# Editing a nanobody against a DNA alkylation repair protein

The target is a DNA alkylation repair protein from an Acidobacteriota bacterium.

Target sequence: MCFNLFDRTPHAWAKVTQWSSSKDEFVKRTAFALLWSLSVHDKRAGNEPFVQGLVLVERADDDERNFVKKAVNMALRAIGKRNRALNTAAVSVARRLAGSRNATARWVGKDALRETVGRSEETIKRPLTLSAMCCPSQTAPPTP

Starting nanobody, numbered sequentially along the chain: EVQLVESGGGLVQAGGSLRLSCVASGIDVSINGLAWYRQPPGNERDWVATISRVTIMYADSVKGRFTVSRDNAKNTLYLQMNSLEPEDTATYYCWDLSHQIWGQGTLVTVSS

The predicted pose of the binder on its target:
């Protein structure tokens, strides 16, 4: 486990928001890993917190640091898998990012579109090098 | 200092329309995540809509009837409310995600 802070309380969302603006690469990556974990595991939450999560993805779309951009992309994709409404919103975000002037944002958006729009046919696909973004082999201590 | 000031509330008959405004200072509405919430009398605040640079999304209860938009030149967020129902009666609040700041609210009353 990358960070054992997943629970049903509003504290998890406060930490996502707080850490998503950190200058520390691993703290900021942890914010988006937590967002990913909530997106996958919290089946009771409505759409609101995940719409807020999409806004945090937008704000971080130009962060070129490898662990951050991968976690941002993973969170975007996970939100898009929750339901039809969040899928539509996540696809809209991904399309806007894919058209960005910023190379990192373009990658985040284009990679997410390949998954969130679906896979009607096998195409050229490069696997992500970090498929387990939440739990790397070593954890960095949080340093806010 | 970040401030959000809502206006445009009032009394309206069911089926009617109303446009709310949220004038912002200390933030840029063109890039900040902003939202509308409402608090019906005696109830908790409910999410209505969120807008950001690339995201617009609505609560199911208002989708198709309410439209959020902004005027970047006036640094103002809008909520256009159409086909109003008595259940839309509430105090409406503007909210800024980054600073977690609320406006003071504007009351909307929908009579039958």

All structures here are computed, and every statement about binding reflects a predicted interface rather than a measurement.

1. The first edit is T55R, in the binder's CDR2 loop, where Thr55 hydrogen-bonds to the target's Glu58. It is predicted to diminish binding greatly, and the starting design stays. The variant has no reliable docked position, so its contacts are unknown. Although arginine could pair with glutamate, it may be too long for this site.

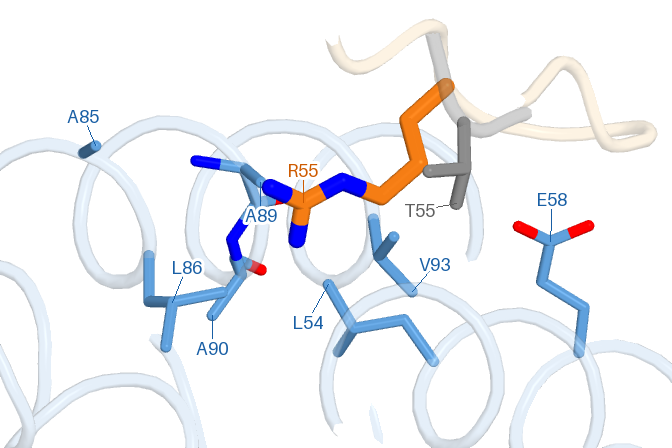
T55R is overlaid on the earlier pose near the target's Leu54, Glu58 and Val93, with the old side chain gray, the new one orange and target residues blue. Only one of the repeated predictions is pictured each time, with dashes for its possible hydrogen bonds; the text goes by what most predictions agree on, which may be fewer bonds.

2. R53T replaces the binder's Arg53, which forms a salt bridge from CDR2 to the target's Asp61. Predicted binding diminishes, and the edit is dropped. Thr53 hydrogen-bonds to the target's Glu58 and rests against its Arg96, but these contacts apparently do not make up for losing a charge pair.

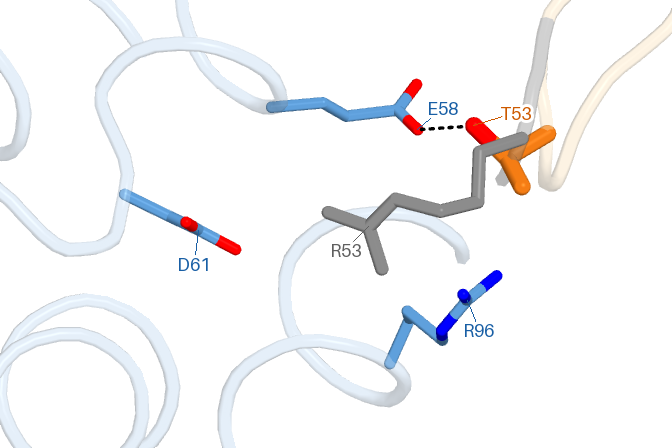
R53T is shown with the target's Glu58, Asp61 and Arg96.

3. The binder's Val54, in CDR2, lies against the target's Val93 and Arg96, and V54L lengthens it by one carbon. This is predicted to boost binding, making the variant the best design so far. Leu54 keeps both contacts, reaches the target's Glu58 and Leu97, and forms a backbone hydrogen bond to Glu58. The binder's neighboring Arg53 also gains hydrogen bonds to the target's Glu58 and Arg96. Leucine probably fills this patch better and helps seat the loop.

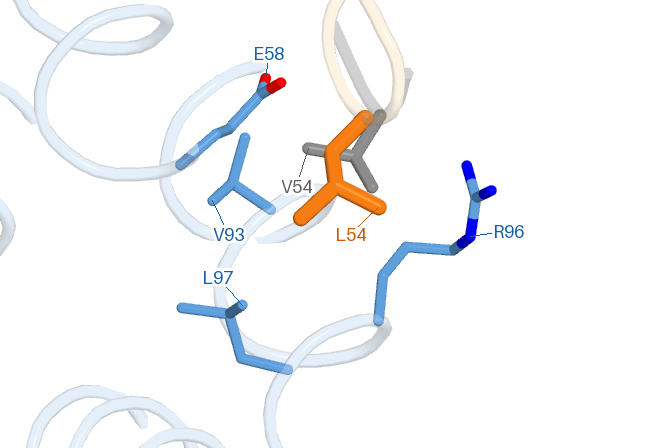
V54L is shown with the target's Glu58, Val93, Arg96 and Leu97.

4. In the binder's CDR3, S98F replaces a serine that now only grazes the target's Arg59. The prediction is a boost in binding, so Phe98 is carried forward with Leu54. The ring lies against the target's Val55, Leu56 and Arg59. Covering this largely nonpolar surface likely outweighs the loss of a backbone hydrogen bond from the binder's Arg53 to the target's Glu58.

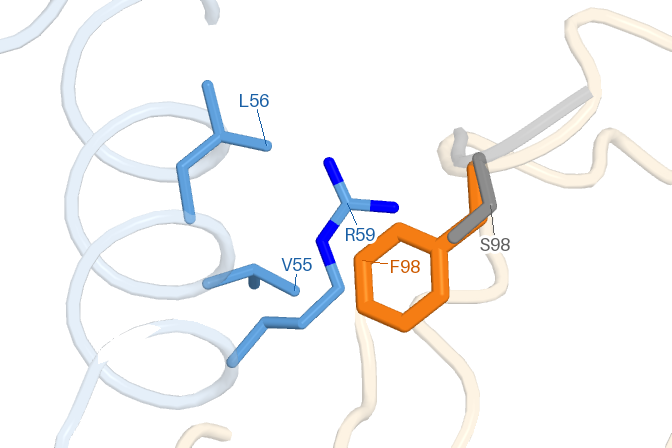
S98F is shown with the target's Val55, Leu56 and Arg59.

5. T50Y puts a ring in place of the binder's Thr50, a CDR2 residue touching the target's Val51. Binding is predicted to diminish sharply, and threonine stays. Tyr50 hydrogen-bonds to the target's Glu48 and Gln52 and contacts its Val51, Gln52 and Val55. However, the binder's Arg53 loses its bond to the target's Arg96, and the binder's Leu54 loses the target's Leu97. The ring may push the loop out of place, a reminder that one residue can gain contacts while the whole interface suffers.

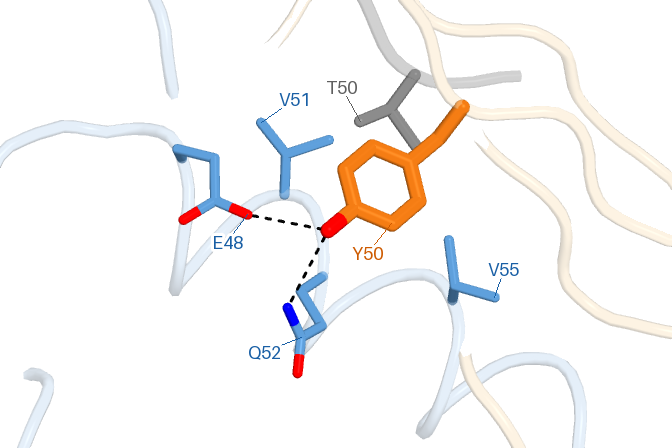
T50Y is shown with the target's Glu48, Val51, Gln52 and Val55.

6. This variant combines L54F and F98Y. The binder's Leu54 touches the target's Glu58, Val93, Arg96 and Leu97, while its Phe98 covers the target's Val55, Leu56 and Arg59. Predicted binding is essentially unchanged, and neither edit is kept. Phe54 reproduces leucine's contacts, whereas Tyr98 no longer touches the target's Leu56. Both edits may be tolerated, or their effects may cancel.

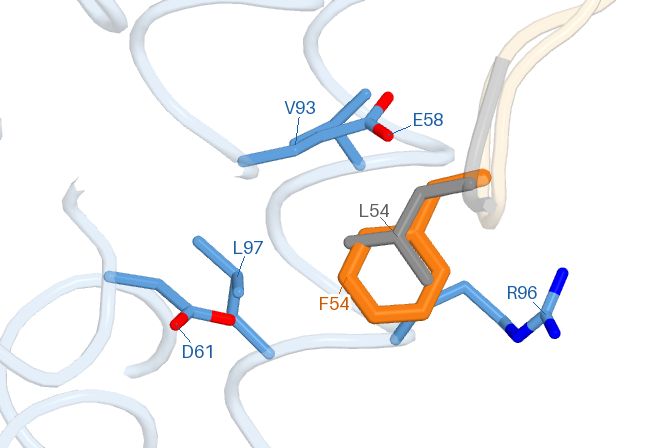
L54F is shown with the target's Glu58, Asp61, Val93, Arg96 and Leu97.

7. S52D and L97N come together. The binder's Ser52, in CDR2, touches the target's Val55 and hydrogen-bonds to its Glu58. The binder's Leu97, in CDR3, rests on the target's Gln52, Val55 and Leu56. The pair is predicted to diminish binding greatly and is discarded. No dependable pose emerges. Aspartate could repel the target's Glu58, and asparagine is a poor match for a greasy patch, but either edit or both could be responsible.

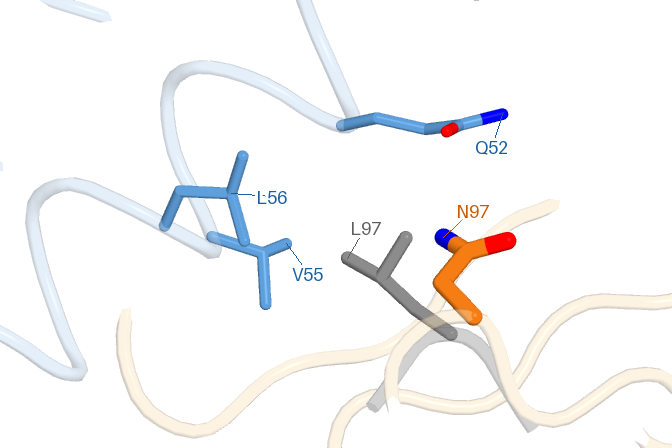
L97N is overlaid on the earlier pose beside the target's Gln52, Val55 and Leu56.

8. Two CDR2 edits follow, T55V and M57F. The binder's Thr55 hydrogen-bonds to the target's Glu58, and its Met57 contacts the target's Asn47, Val51, Ala85 and Leu86. Together they are predicted to boost binding, and both join the best design so far. The binder's Val55 trades hydrogen bonding for contact with the target's Leu54 and Val55. Phe57 keeps methionine's partners and adds the target's Ala89, while the binder's Arg53 gains a salt bridge to the target's Glu58. Fuller nonpolar packing is a plausible reason, though neither edit can claim the credit alone.

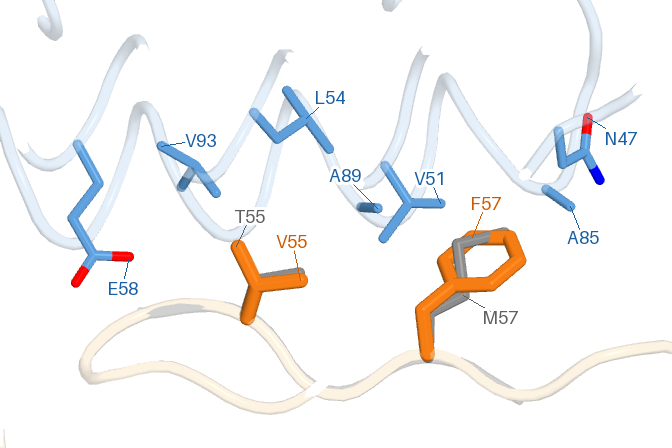
M57F and T55V are shown with target residues including Val51, Leu54, Glu58, Ala85 and Ala89.

9. Next are R53K and V55T. The binder's Arg53 pairs with the target's Glu58 and Asp61 and makes backbone hydrogen bonds to Glu58 and Arg96. The binder's Val55 sits against the target's Leu54 and Val55. Binding is predicted to diminish, so both edits are left behind. Lys53 only brushes the target's Glu58, and Thr55 returns to hydrogen bonding with it. The binder's Leu54 also loses the target's Val93 and Leu97. Lost salt bridges and looser packing may both contribute.

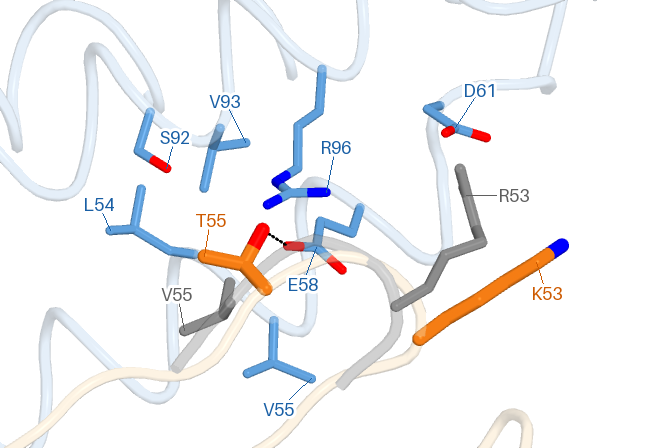
V55T and R53K are shown with target residues including Leu54, Val55, Glu58, Asp61 and Arg96.

10. R53D reverses the charge of the binder's Arg53, the partner of the target's Glu58 and Asp61. Predicted binding holds about steady, and arginine is retained. Asp53 keeps the backbone hydrogen bonds and, despite lying near the like-charged Glu58, forms a salt bridge with the target's Arg96. Because the target offers both charges here, having a charged partner may matter more than the sign.

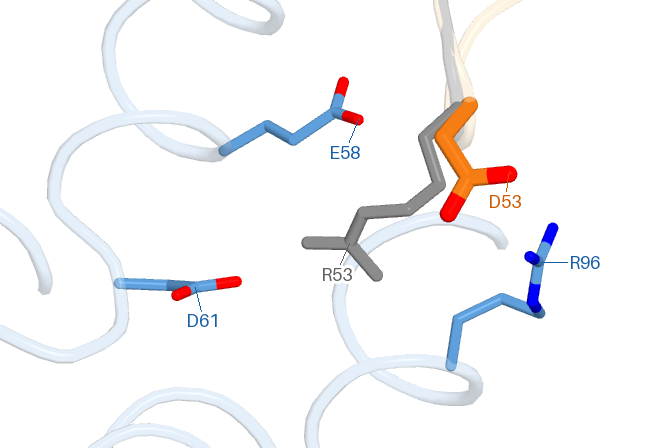
R53D is shown with the target's Glu58, Asp61 and Arg96.

11. S52F enlarges the binder's Ser52, which touches the target's Val55 and hydrogen-bonds to its Glu58. The edit is predicted to diminish binding severely and is not kept. Phe52 contacts the target's Val51, Leu54, Val55, Ala89 and Val93, but the nanobody shifts. Its framework residue Tyr37 loses packing against the target's Glu48, and its Trp47 and Thr50 lose the target's Val51. The ring probably cannot fit without displacing these contacts.

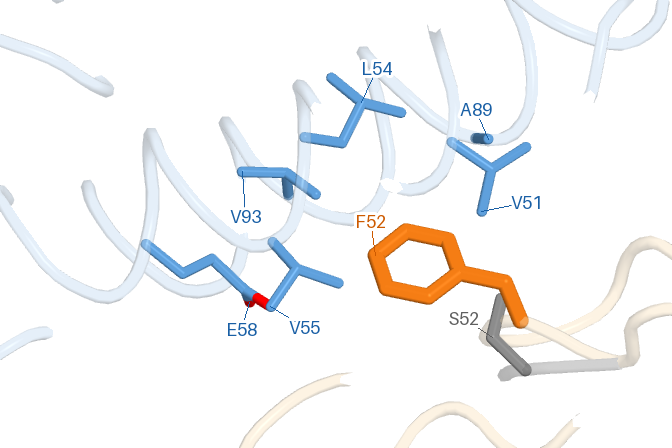
S52F is shown with the old binder overlaid on the new pose, near the target's Val51, Leu54, Val55, Glu58, Ala89 and Val93.

12. F57L and F98L exchange two binder rings for leucines. Phe57 touches the target's Asn47, Val51, Ala85, Leu86 and Ala89, and Phe98 touches its Val55, Leu56 and Arg59. Predicted binding is greatly diminished, so both rings stay. Leu57 reaches only the target's Val51 and Ala89, and Leu98 only its Arg59. Being hydrophobic seems insufficient without the reach to cover these surfaces, although the loss cannot be divided between the edits.

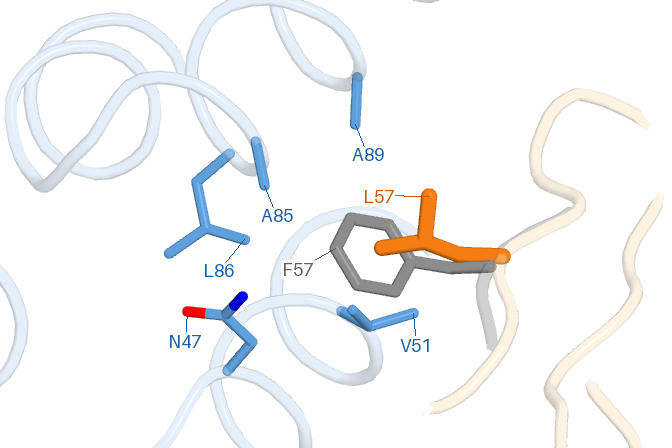
F57L is shown with the target's Asn47, Val51, Ala85, Leu86 and Ala89.

13. I31V shortens the binder's Ile31, a CDR1 residue in marginal contact with the target's Glu58. Binding is predicted to stay much the same, and the edit is not adopted. Val31 has no consistent target contact, suggesting that this position contributes little.

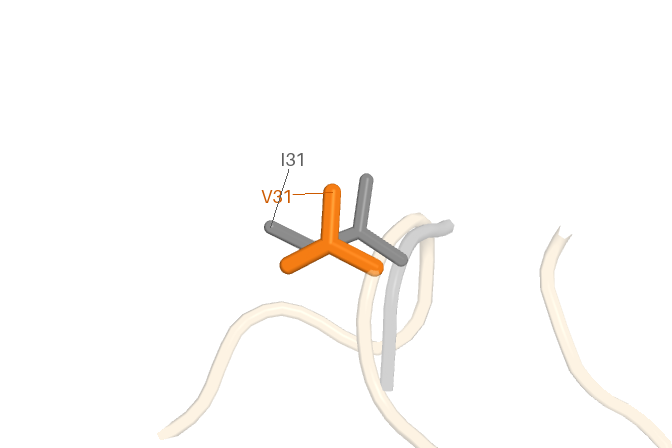
I31V is shown with the old binder overlaid on the new pose and no target residue near enough to draw.

14. This variant pairs S52V with F57L. The binder's Ser52 contacts the target's Val55 and Glu58, while its Phe57 covers the patch around the target's Val51 and Leu86. A large drop in binding is predicted, and both edits are dropped. The nanobody docks differently, with its Val52 on the target's Thr30 and its Leu57 on the target's Leu34 and Leu38. Losing the serine's hydroxyl, the ring or both may destabilize the original arrangement.

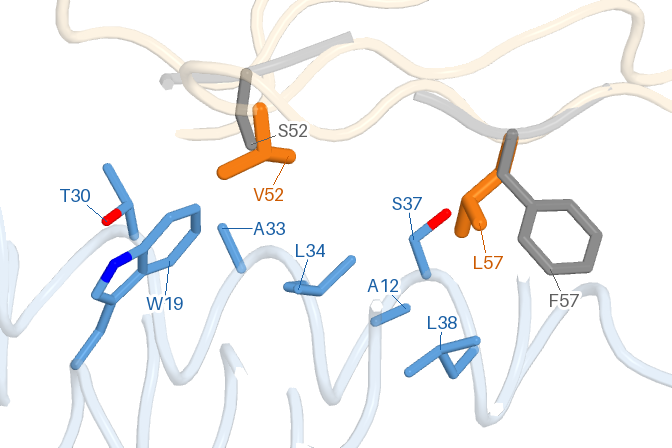
F57L and S52V are shown with the old binder overlaid on the new pose, near target residues including Thr30, Leu34 and Leu38.

15. L54Y replaces the binder's Leu54, which lies against the target's Glu58, Val93, Arg96 and Leu97. The predicted effect on binding is negligible, and leucine stays. Tyr54 makes the same contacts, including the backbone hydrogen bond to the target's Glu58. As with phenylalanine, the ring seems to fit without adding anything.

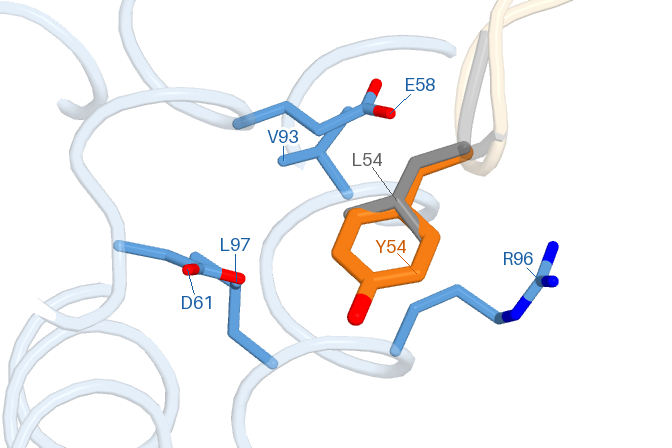
L54Y is shown with the target's Glu58, Asp61, Val93, Arg96 and Leu97.

The overall best is variant 8, carrying V54L, T55V, M57F and S98F. Its interface is confidently modelled, and it is predicted to bind far better than the starting nanobody.

Final sequence: EVQLVESGGGLVQAGGSLRLSCVASGIDVSINGLAWYRQPPGNERDWVATISRLVIFYADSVKGRFTVSRDNAKNTLYLQMNSLEPEDTATYYCWDLFHQIWGQGTLVTVSS

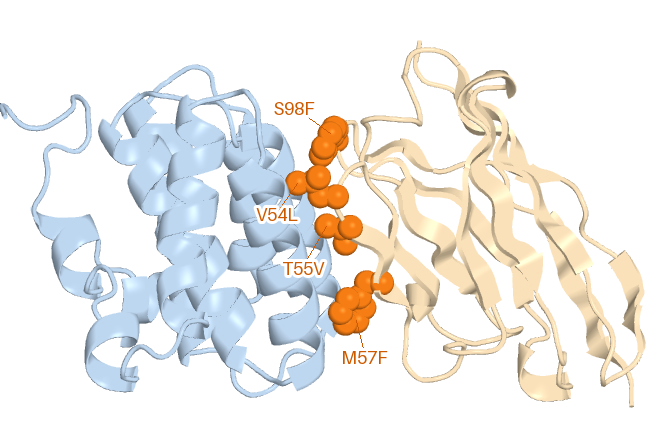
The final complex is shown with the target pale blue, the binder pale orange and the side chains that differ from the start as orange spheres.

Against this target, the predictions favor nonpolar coverage of the helical surface around its Val51, Val55, Leu86 and Val93, mainly from CDR2 with support from CDR3. At binder position 54, leucine does better than valine, and aromatic rings add nothing clear. Valine at 55 and phenylalanine at 57 are favored as a pair. Phenylalanine at 98, beside the binder's Leu97, covers the target's Val55 and Leu56. Binder position 53 appears to need a side chain that achieves a salt bridge, either arginine with the target's Glu58 and Asp61 or aspartate with its Arg96.

The predictions also favor keeping the binder's Thr50 and Ser52 small, with the serine bonded to the target's Glu58 and the framework's Tyr37 and Trp47 seated around the target's Glu48 and Val51. They disfavor rings at binder positions 50 and 52, arginine at 55, and shrinking both phenylalanines to leucine.